# Ranking nanobody mutants against GldH

The target is the gliding motility lipoprotein GldH from Alistipes.

Target sequence: MSPHGAAVTDVNASGWGTPAAIVFTNTDTTTLRDMDLFLRYDDRMDEDTLTVRIAVVTPDSLRHEEAFRLALPAAHTPAALSREADLPYRRRIRFARTGDYCITVTPGRPVKGVEAVGINIVKSE

Starting nanobody, numbered sequentially rather than by an antibody scheme: QLQLVESGGGLVQAGGSMRLSCAASRNTNDDFMGWHRQAPGKQRELVAKISYGDTYYADSVKGRFTISRDNTKNTVYLQMNSLKVEDTAVYYCAAYEVFGADEYWGQGTQVTVSS

Here is the predicted structure of the unmutated complex.
């Protein structure tokens, strides 16, 4: 059973600096959900924080945007190993609109070592 | 829940300026914030809206009205310049959830523009 029920997109691990777009298609407007930001990264990511800009476009075309600081463990393992992190973003929210939520994640600076970015959305409780 | 309280309305002569304030009972980071107005006998209309990085203005107020927010005070402002008699209305502060469908409304503040 995968605990990650969300869209994931690959990014350029040699230098990620462009928006990573993730689409969540919602059909349930009543259930409370938790959102985590998902990252897969290796030891080239050598800082313990990263600020990203998260933008959300709702199915009815409303745009929300914010800066969000990621706390990432410093890499101490060999470069051949990738890590996955689930970073809390929102808890106990409701997606009250049916359709596509377009979520983009953009780093504040180009970064090395990030292989994939995603949003995990699961039922709260 | 979210409570919104408007202030700053009153009587002003045409061509004058006025600033409305909307105090929120919690941070509004997860809300789109806006100002609406309702003139007597008319439907309530959106005047201005603010989110992170974006503002919207109705065509009838572009260039004259400015929406802004002070995140440290959980307060949204509407600066109204070059007021016209047709701007006379009750002005309502509103919040719309980004994640959710709930809307929150203040009680309104009267703005009266005299010629």
């Amino acid at each position: 059973m995968s605990p990650h029920g969300a869209a994931v997109t690959d990014v350029n691990a040699s230098g990620w600096g462009t928006p990573a777009a993730i689409v969540f298609t919602n059909t349930d407007t009543t259930t409370l959900r938790d959102m985590d930001l998902f990252l897969r990264y290796d030891d080239r990511m050598d800082e313990d924080t990263l600020t990203v800009r998260i933008a959300v476009v709702t199915p009815d075309s409303l745009r929300h945007e914010e800066a969000f600081r990621l706390a990432l463990p410093a890499a101490h393992t060999p470069a051949a190993l990738s890590r996955e992190a689930d970073l809390p973003y929102r808890r106990r929210i409701r997606f009250a609109r049916t359709g596509d939520y377009c979520i983009t994640v953009t780093p504040g600076r180009p970064v090395k070592g990030v292989e994939a970015v995603g949003i995990n959305i699961v039922k709260s409780e | 829940q979210l409570q919104l309280v408007e202030s700053g309305g009153g009587l002003v002569q045409a061509g004058g300026s006025m600033r409305l304030s909307c105090a929120a009972s919690r941070n509004t980071n997860d809300d789109f914030m806006g100002w609406h107005r309702q003139a007597p006998g008319k439907q309530r209309e959106l005047v201005a809206k603010i989110s992170y990085g974006d503002t919207y203005y109705a065509d009838s107020v572009k260039g004259r009205f400015t929406i802004s927010r002070d995140n440290t005070k959980n307060t949204v402002y509407l600066q109204m310049n070059s007021l016209k008699v047709e701007d006379t209305a009750v002005y309502y502060c509103a919040a719309y959830e980004v994640f959710g469908a709930d809307e929150y409304w203040g009680q309104g503040t009267q703005v009266t523009v005299s010629s």

Every structure and binding effect here is a prediction model's presumably reasonable guess, and none is a measurement.

## Y52->D

The binder's Y52, in CDR2, rests against target H64 and E65. Does changing it to aspartate leave binding intact?

Prediction: Yes, and it improves binding.

D52 hydrogen-bonds to the backbone of target E65, so a short polar side chain may suit this strand better than a bulky ring. The change enters the working design.

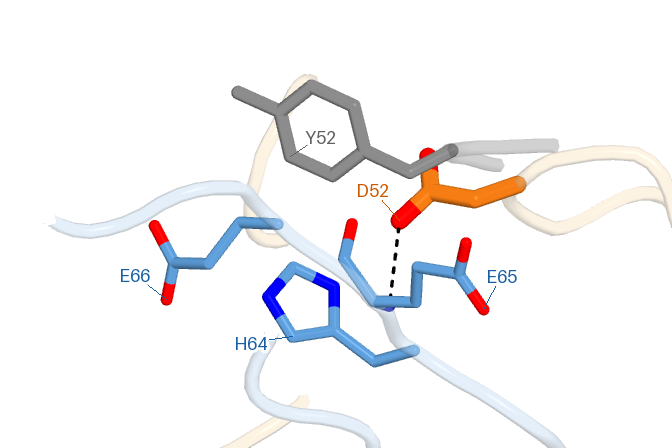
Y52->D beside target H64, E65 and E66, with the old side chain gray, the new one orange and target residues blue. Only one of the repeated predictions is pictured each time, with dashes for its possible hydrogen bonds; the text counts only contacts that most of the models share.

## A101->L

In CDR3, the binder's A101 only grazes target R94 and A96. Does leucine improve binding, or is it a liability?

Prediction: It's a serious liability.

The model cannot place this mutant with confidence. Leucine may crowd the loop, though alanine's slight contacts don't explain the result.

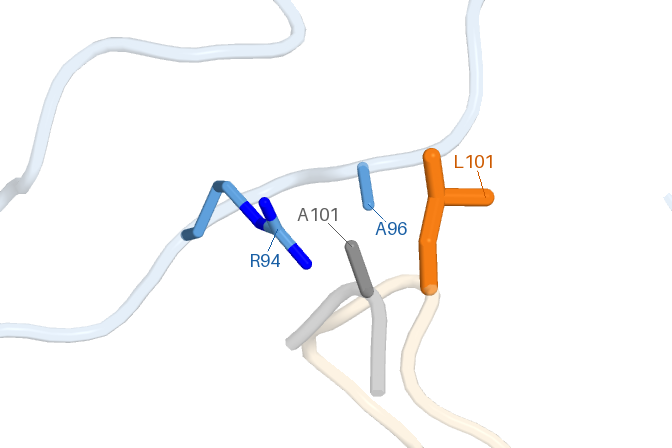
A101->L with target R94 and A96.

## F99->W

The binder's F99, also in CDR3, nestles against target V56, R90, I93 and F95. With tryptophan here, would binding get stronger?

Prediction: Yes, much stronger.

W99 keeps those partners, reaches target M35 and forms a backbone-to-backbone hydrogen bond with target R94. Binder F32 and S51 gain packing too. The larger ring probably fills this mostly hydrophobic patch better. The working design becomes Y52->D/F99->W.

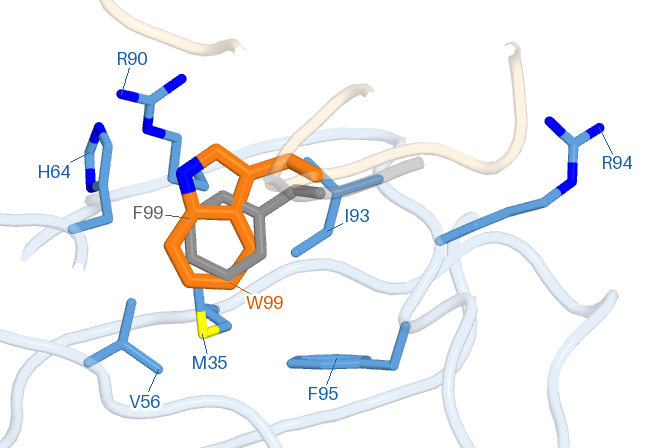
F99->W among target M35, V56, R90, I93, R94 and F95.

## D30->W

In CDR1, the binder's D30 forms a salt bridge with target R90 and a hydrogen bond with H64, while lying near the like-charged E66. Does a tryptophan mutant retain less affinity than the working design?

Prediction: Yes, far less.

No reliable complex emerges. Losing the salt bridge likely outweighs any relief from repulsion, and the ring may not fit.

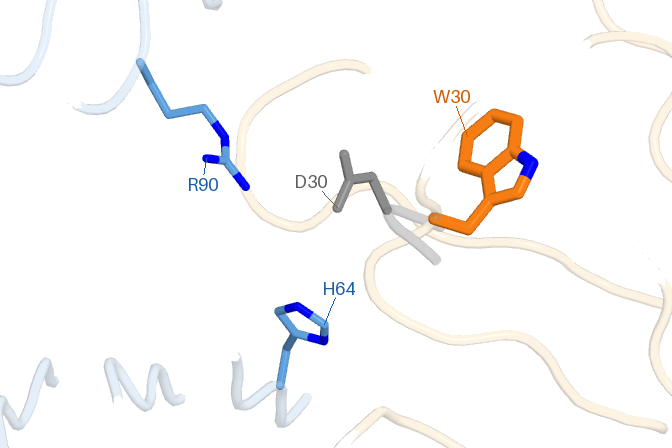
D30->W with target H64 and R90.

## Y96->E

The binder's Y96, in CDR3, brushes target R97. Does glutamate here make the association less stable?

Prediction: No, stability is about the same.

E96 forms a salt bridge with target R97, while binder F32 loses its packing against target R63. These may cancel, or the bridge may only repay the cost of pulling charges out of water. Y96 stays.

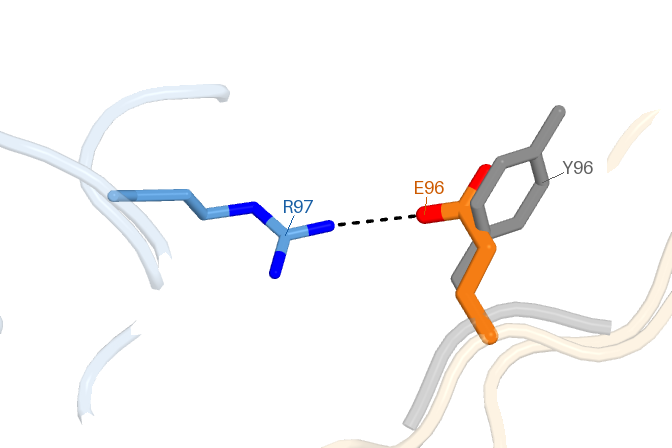
Y96->E next to target R97.

## E97->I

Next along the binder, E97 makes only glancing contact with the target's R97. Does isoleucine leave binding intact?

Prediction: No, it badly impairs binding.

The mutant's placement is uncertain, and direct contacts offer little explanation. Glutamate might support the shape of CDR3 or complement the positive charge nearby.

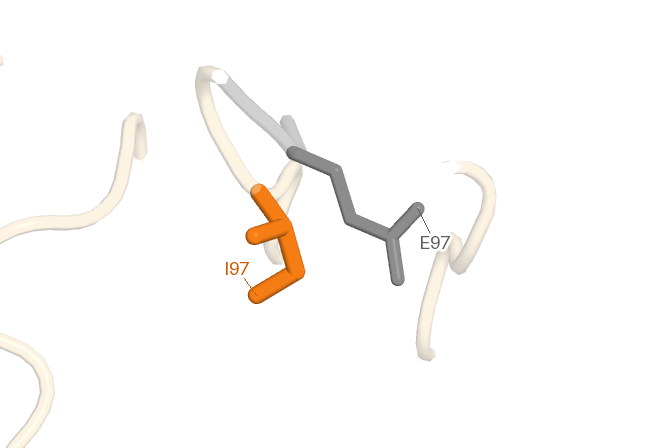
A close-up of E97->I on the binder.

## K49->F

The binder's K49, in CDR2, lies against target L62. Is phenylalanine a help or a liability?

Prediction: It's a major liability.

F49 still meets L62, and binder D54 gains contact with target R63. However, binder D30 loses its hydrogen bond to target H64, and binder F32 and S51 lose packing against target R97 and L62, respectively. The rigid ring seems to push the interface out of register.

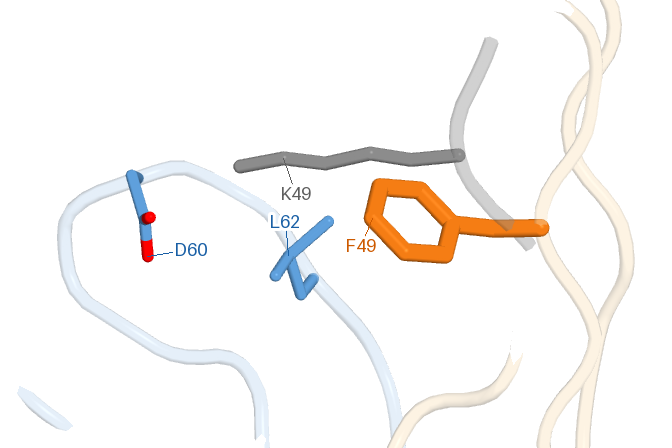
K49->F near target D60 and L62.

## S51->F

In the same loop, the binder's S51 touches target L62 and R63 and hydrogen-bonds to the R63 backbone. Would phenylalanine strengthen binding?

Prediction: No, binding would weaken sharply.

The model finds no convincing way to dock it. Phenylalanine has no hydroxyl to offer and is probably too large to sit so near the strand.

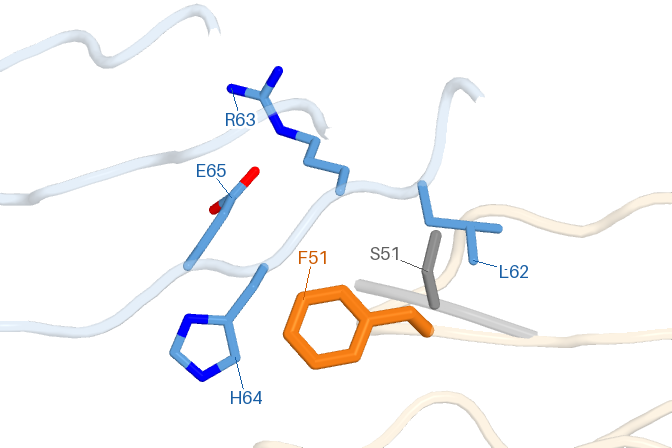
S51->F overlaid on the working design's pose, with target L62, R63, H64 and E65.

## D52->Y

The binder's D52 now sits against target H64 and E65 and hydrogen-bonds to the backbones of R63 and E65. Does a tyrosine mutant hold less affinity than the working design?

Prediction: Yes, much less.

Y52 touches target E65 and hydrogen-bonds to target R53, but the backbone bonds disappear, and binder F32 and S51 lose some packing. As in the first mutant, aspartate appears to let CDR2 settle more snugly on the strand.

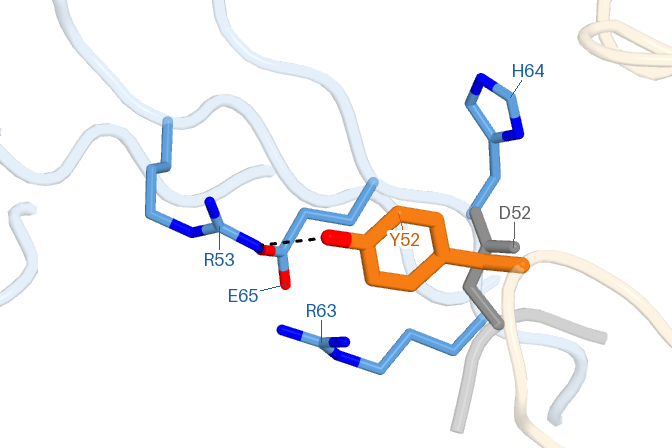
D52->Y with target R53, R63, H64 and E65.

## K49->G

Glycine at binder position 49 removes the lysine side chain that leans on target L62. Does that destabilize the association?

Prediction: Yes, it becomes far less stable.

No dependable binding arrangement appears. Glycine gives up the packing and may loosen the backbone. Since phenylalanine also fares poorly, lysine's flexible reach or its charge probably matters.

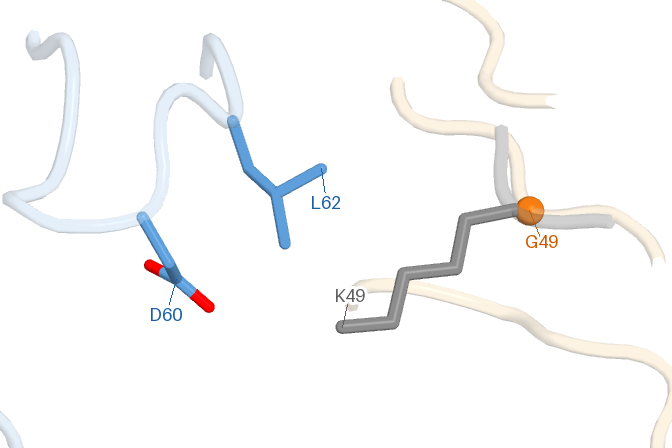
K49->G superimposed on the working design's pose, near target D60 and L62.

## F32->M

The binder's F32, in CDR1, presses against target T58, L62, R63, H64 and R97. Does binding survive a change to methionine?

Prediction: No, it is severely impaired.

The model is unsure how this mutant sits. Methionine is also hydrophobic, but its flexible chain presumably cannot replace a broad, flat ring.

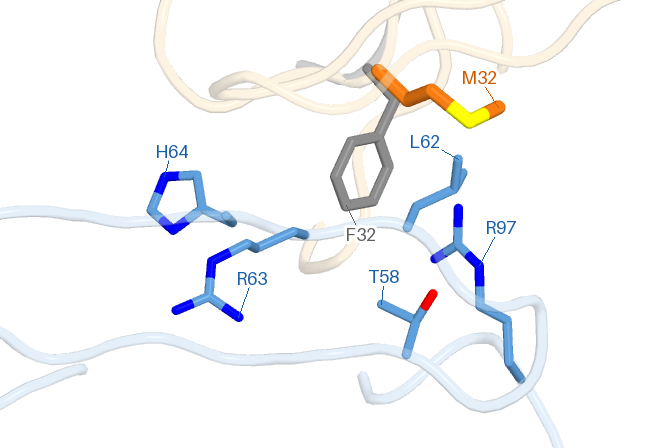
F32->M laid onto the working design's pose, among target T58, L62, R63, H64 and R97.

## W99->H

The binder's W99 covers target M35, V56, R90, I93 and F95, with a backbone hydrogen bond to R94. Does histidine improve binding or hurt it?

Prediction: It hurts a great deal.

There is no trustworthy complex to inspect. Histidine is smaller and more polar, and tryptophan's advantage over phenylalanine likewise suggests that this patch rewards a large nonpolar surface.

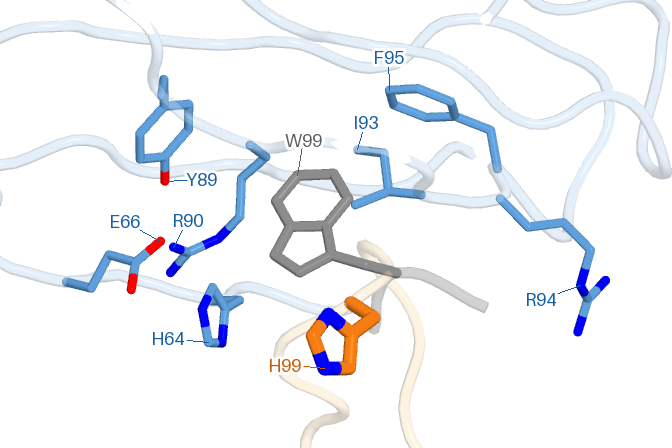
W99->H with target Y89, R90, I93, R94 and F95.

## F32->A

Alanine at binder position 32 removes the ring that meets target T58, L62, R63, H64 and R97. Would binding get stronger?

Prediction: No, it would be much weaker.

A32 reaches only target L62. Binder V98 and G100 gain backbone hydrogen bonds to target R97, but binder K49, S51 and D52 all lose contacts. Together with the methionine result, this suggests that the ring helps seat CDR2 as well as supplying its own packing.

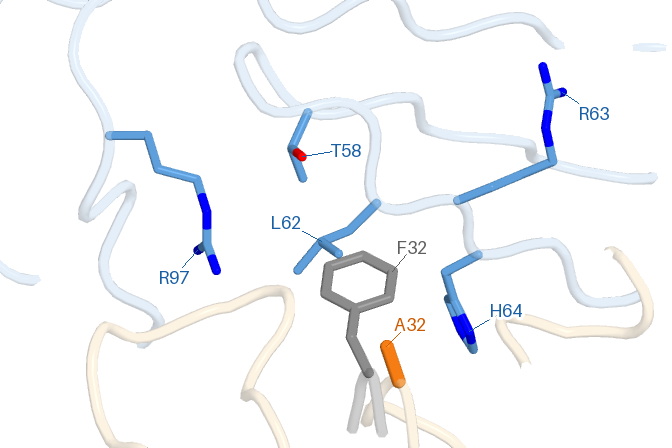
F32->A among target T58, L62, R63, H64 and R97.

## Y56->K

The binder's Y56, in CDR2, has no consistent contact with the target. Does a lysine mutant retain less affinity than the working design?

Prediction: No, it holds more.

K56 rests against target S61 and L62. No salt bridge appears, so the gain plausibly comes from lysine's long chain extending the packed surface. The change joins the working design.

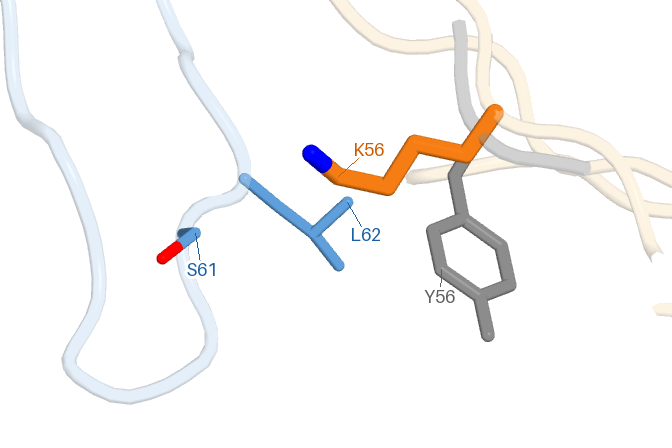
Y56->K beside target S61 and L62.

## Y96->D

The binder's Y96 still only skims target R97. Does aspartate make the association less stable?

Prediction: No, stability is essentially unchanged.

D96 hardly engages target R97 either. With glutamate also neutral, this position seems to contribute little, and the tyrosine remains.

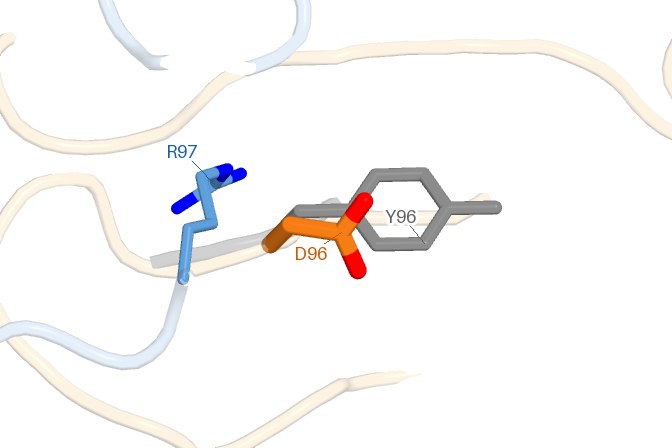
Y96->D next to target R97.

## D54->F

In CDR2, the binder's D54 lightly touches target S61. Does phenylalanine leave binding intact?

Prediction: No, it greatly impairs binding.

F54 lies against target R63, but binder S51 loses contact with target L62, and binder K56 with target S61. The ring may win its contact by displacing its neighbors.

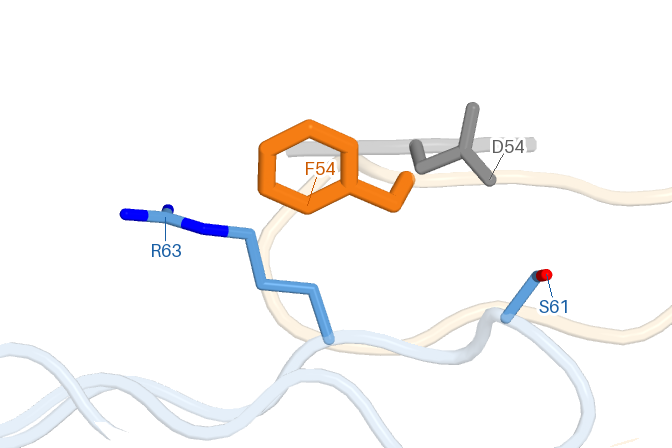
D54->F with target S61 and R63.

## Y52->D/Y56->K/F99->W

The best design of the series carries Y52->D/Y56->K/F99->W. It is predicted to bind far better than the starting nanobody, and its interface is modelled with confidence.

Final sequence: QLQLVESGGGLVQAGGSMRLSCAASRNTNDDFMGWHRQAPGKQRELVAKISDGDTKYADSVKGRFTISRDNTKNTVYLQMNSLKVEDTAVYYCAAYEVWGADEYWGQGTQVTVSS

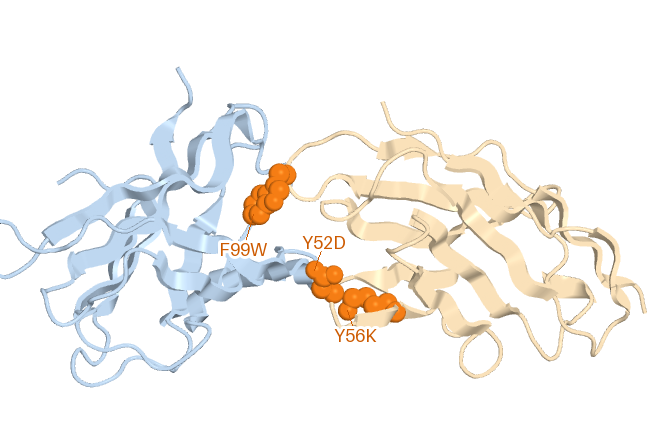
The final complex, with the target pale blue, the binder pale orange and the Y52->D/Y56->K/F99->W side chains as orange spheres.

## What GldH wants from a binder

The predictions favor two aromatic anchors on the binder. Tryptophan at 99 covers the target patch around M35, V56, I93 and F95, while phenylalanine at 32 spans target T58, L62 through H64, and R97. Smaller replacements do much worse at both positions.

Along the target strand from S61 to E65, they favor small polar residues that can hydrogen-bond to the backbone, namely binder S51 and D52, flanked by lysines at 49 and 56 that lean on target L62. They also favor keeping binder D30 paired with target R90.

The main thing to avoid is added bulk beside the anchors: aromatic rings at binder positions 30, 49, 51, 52 and 54 all lower predicted binding, even when they make new contacts. Light contact is no guarantee of freedom, either. Binder position 96 accepts either acidic residue without predicted gain or loss, but E97 and A101 are better kept than traded for the branched hydrophobic residues tried here.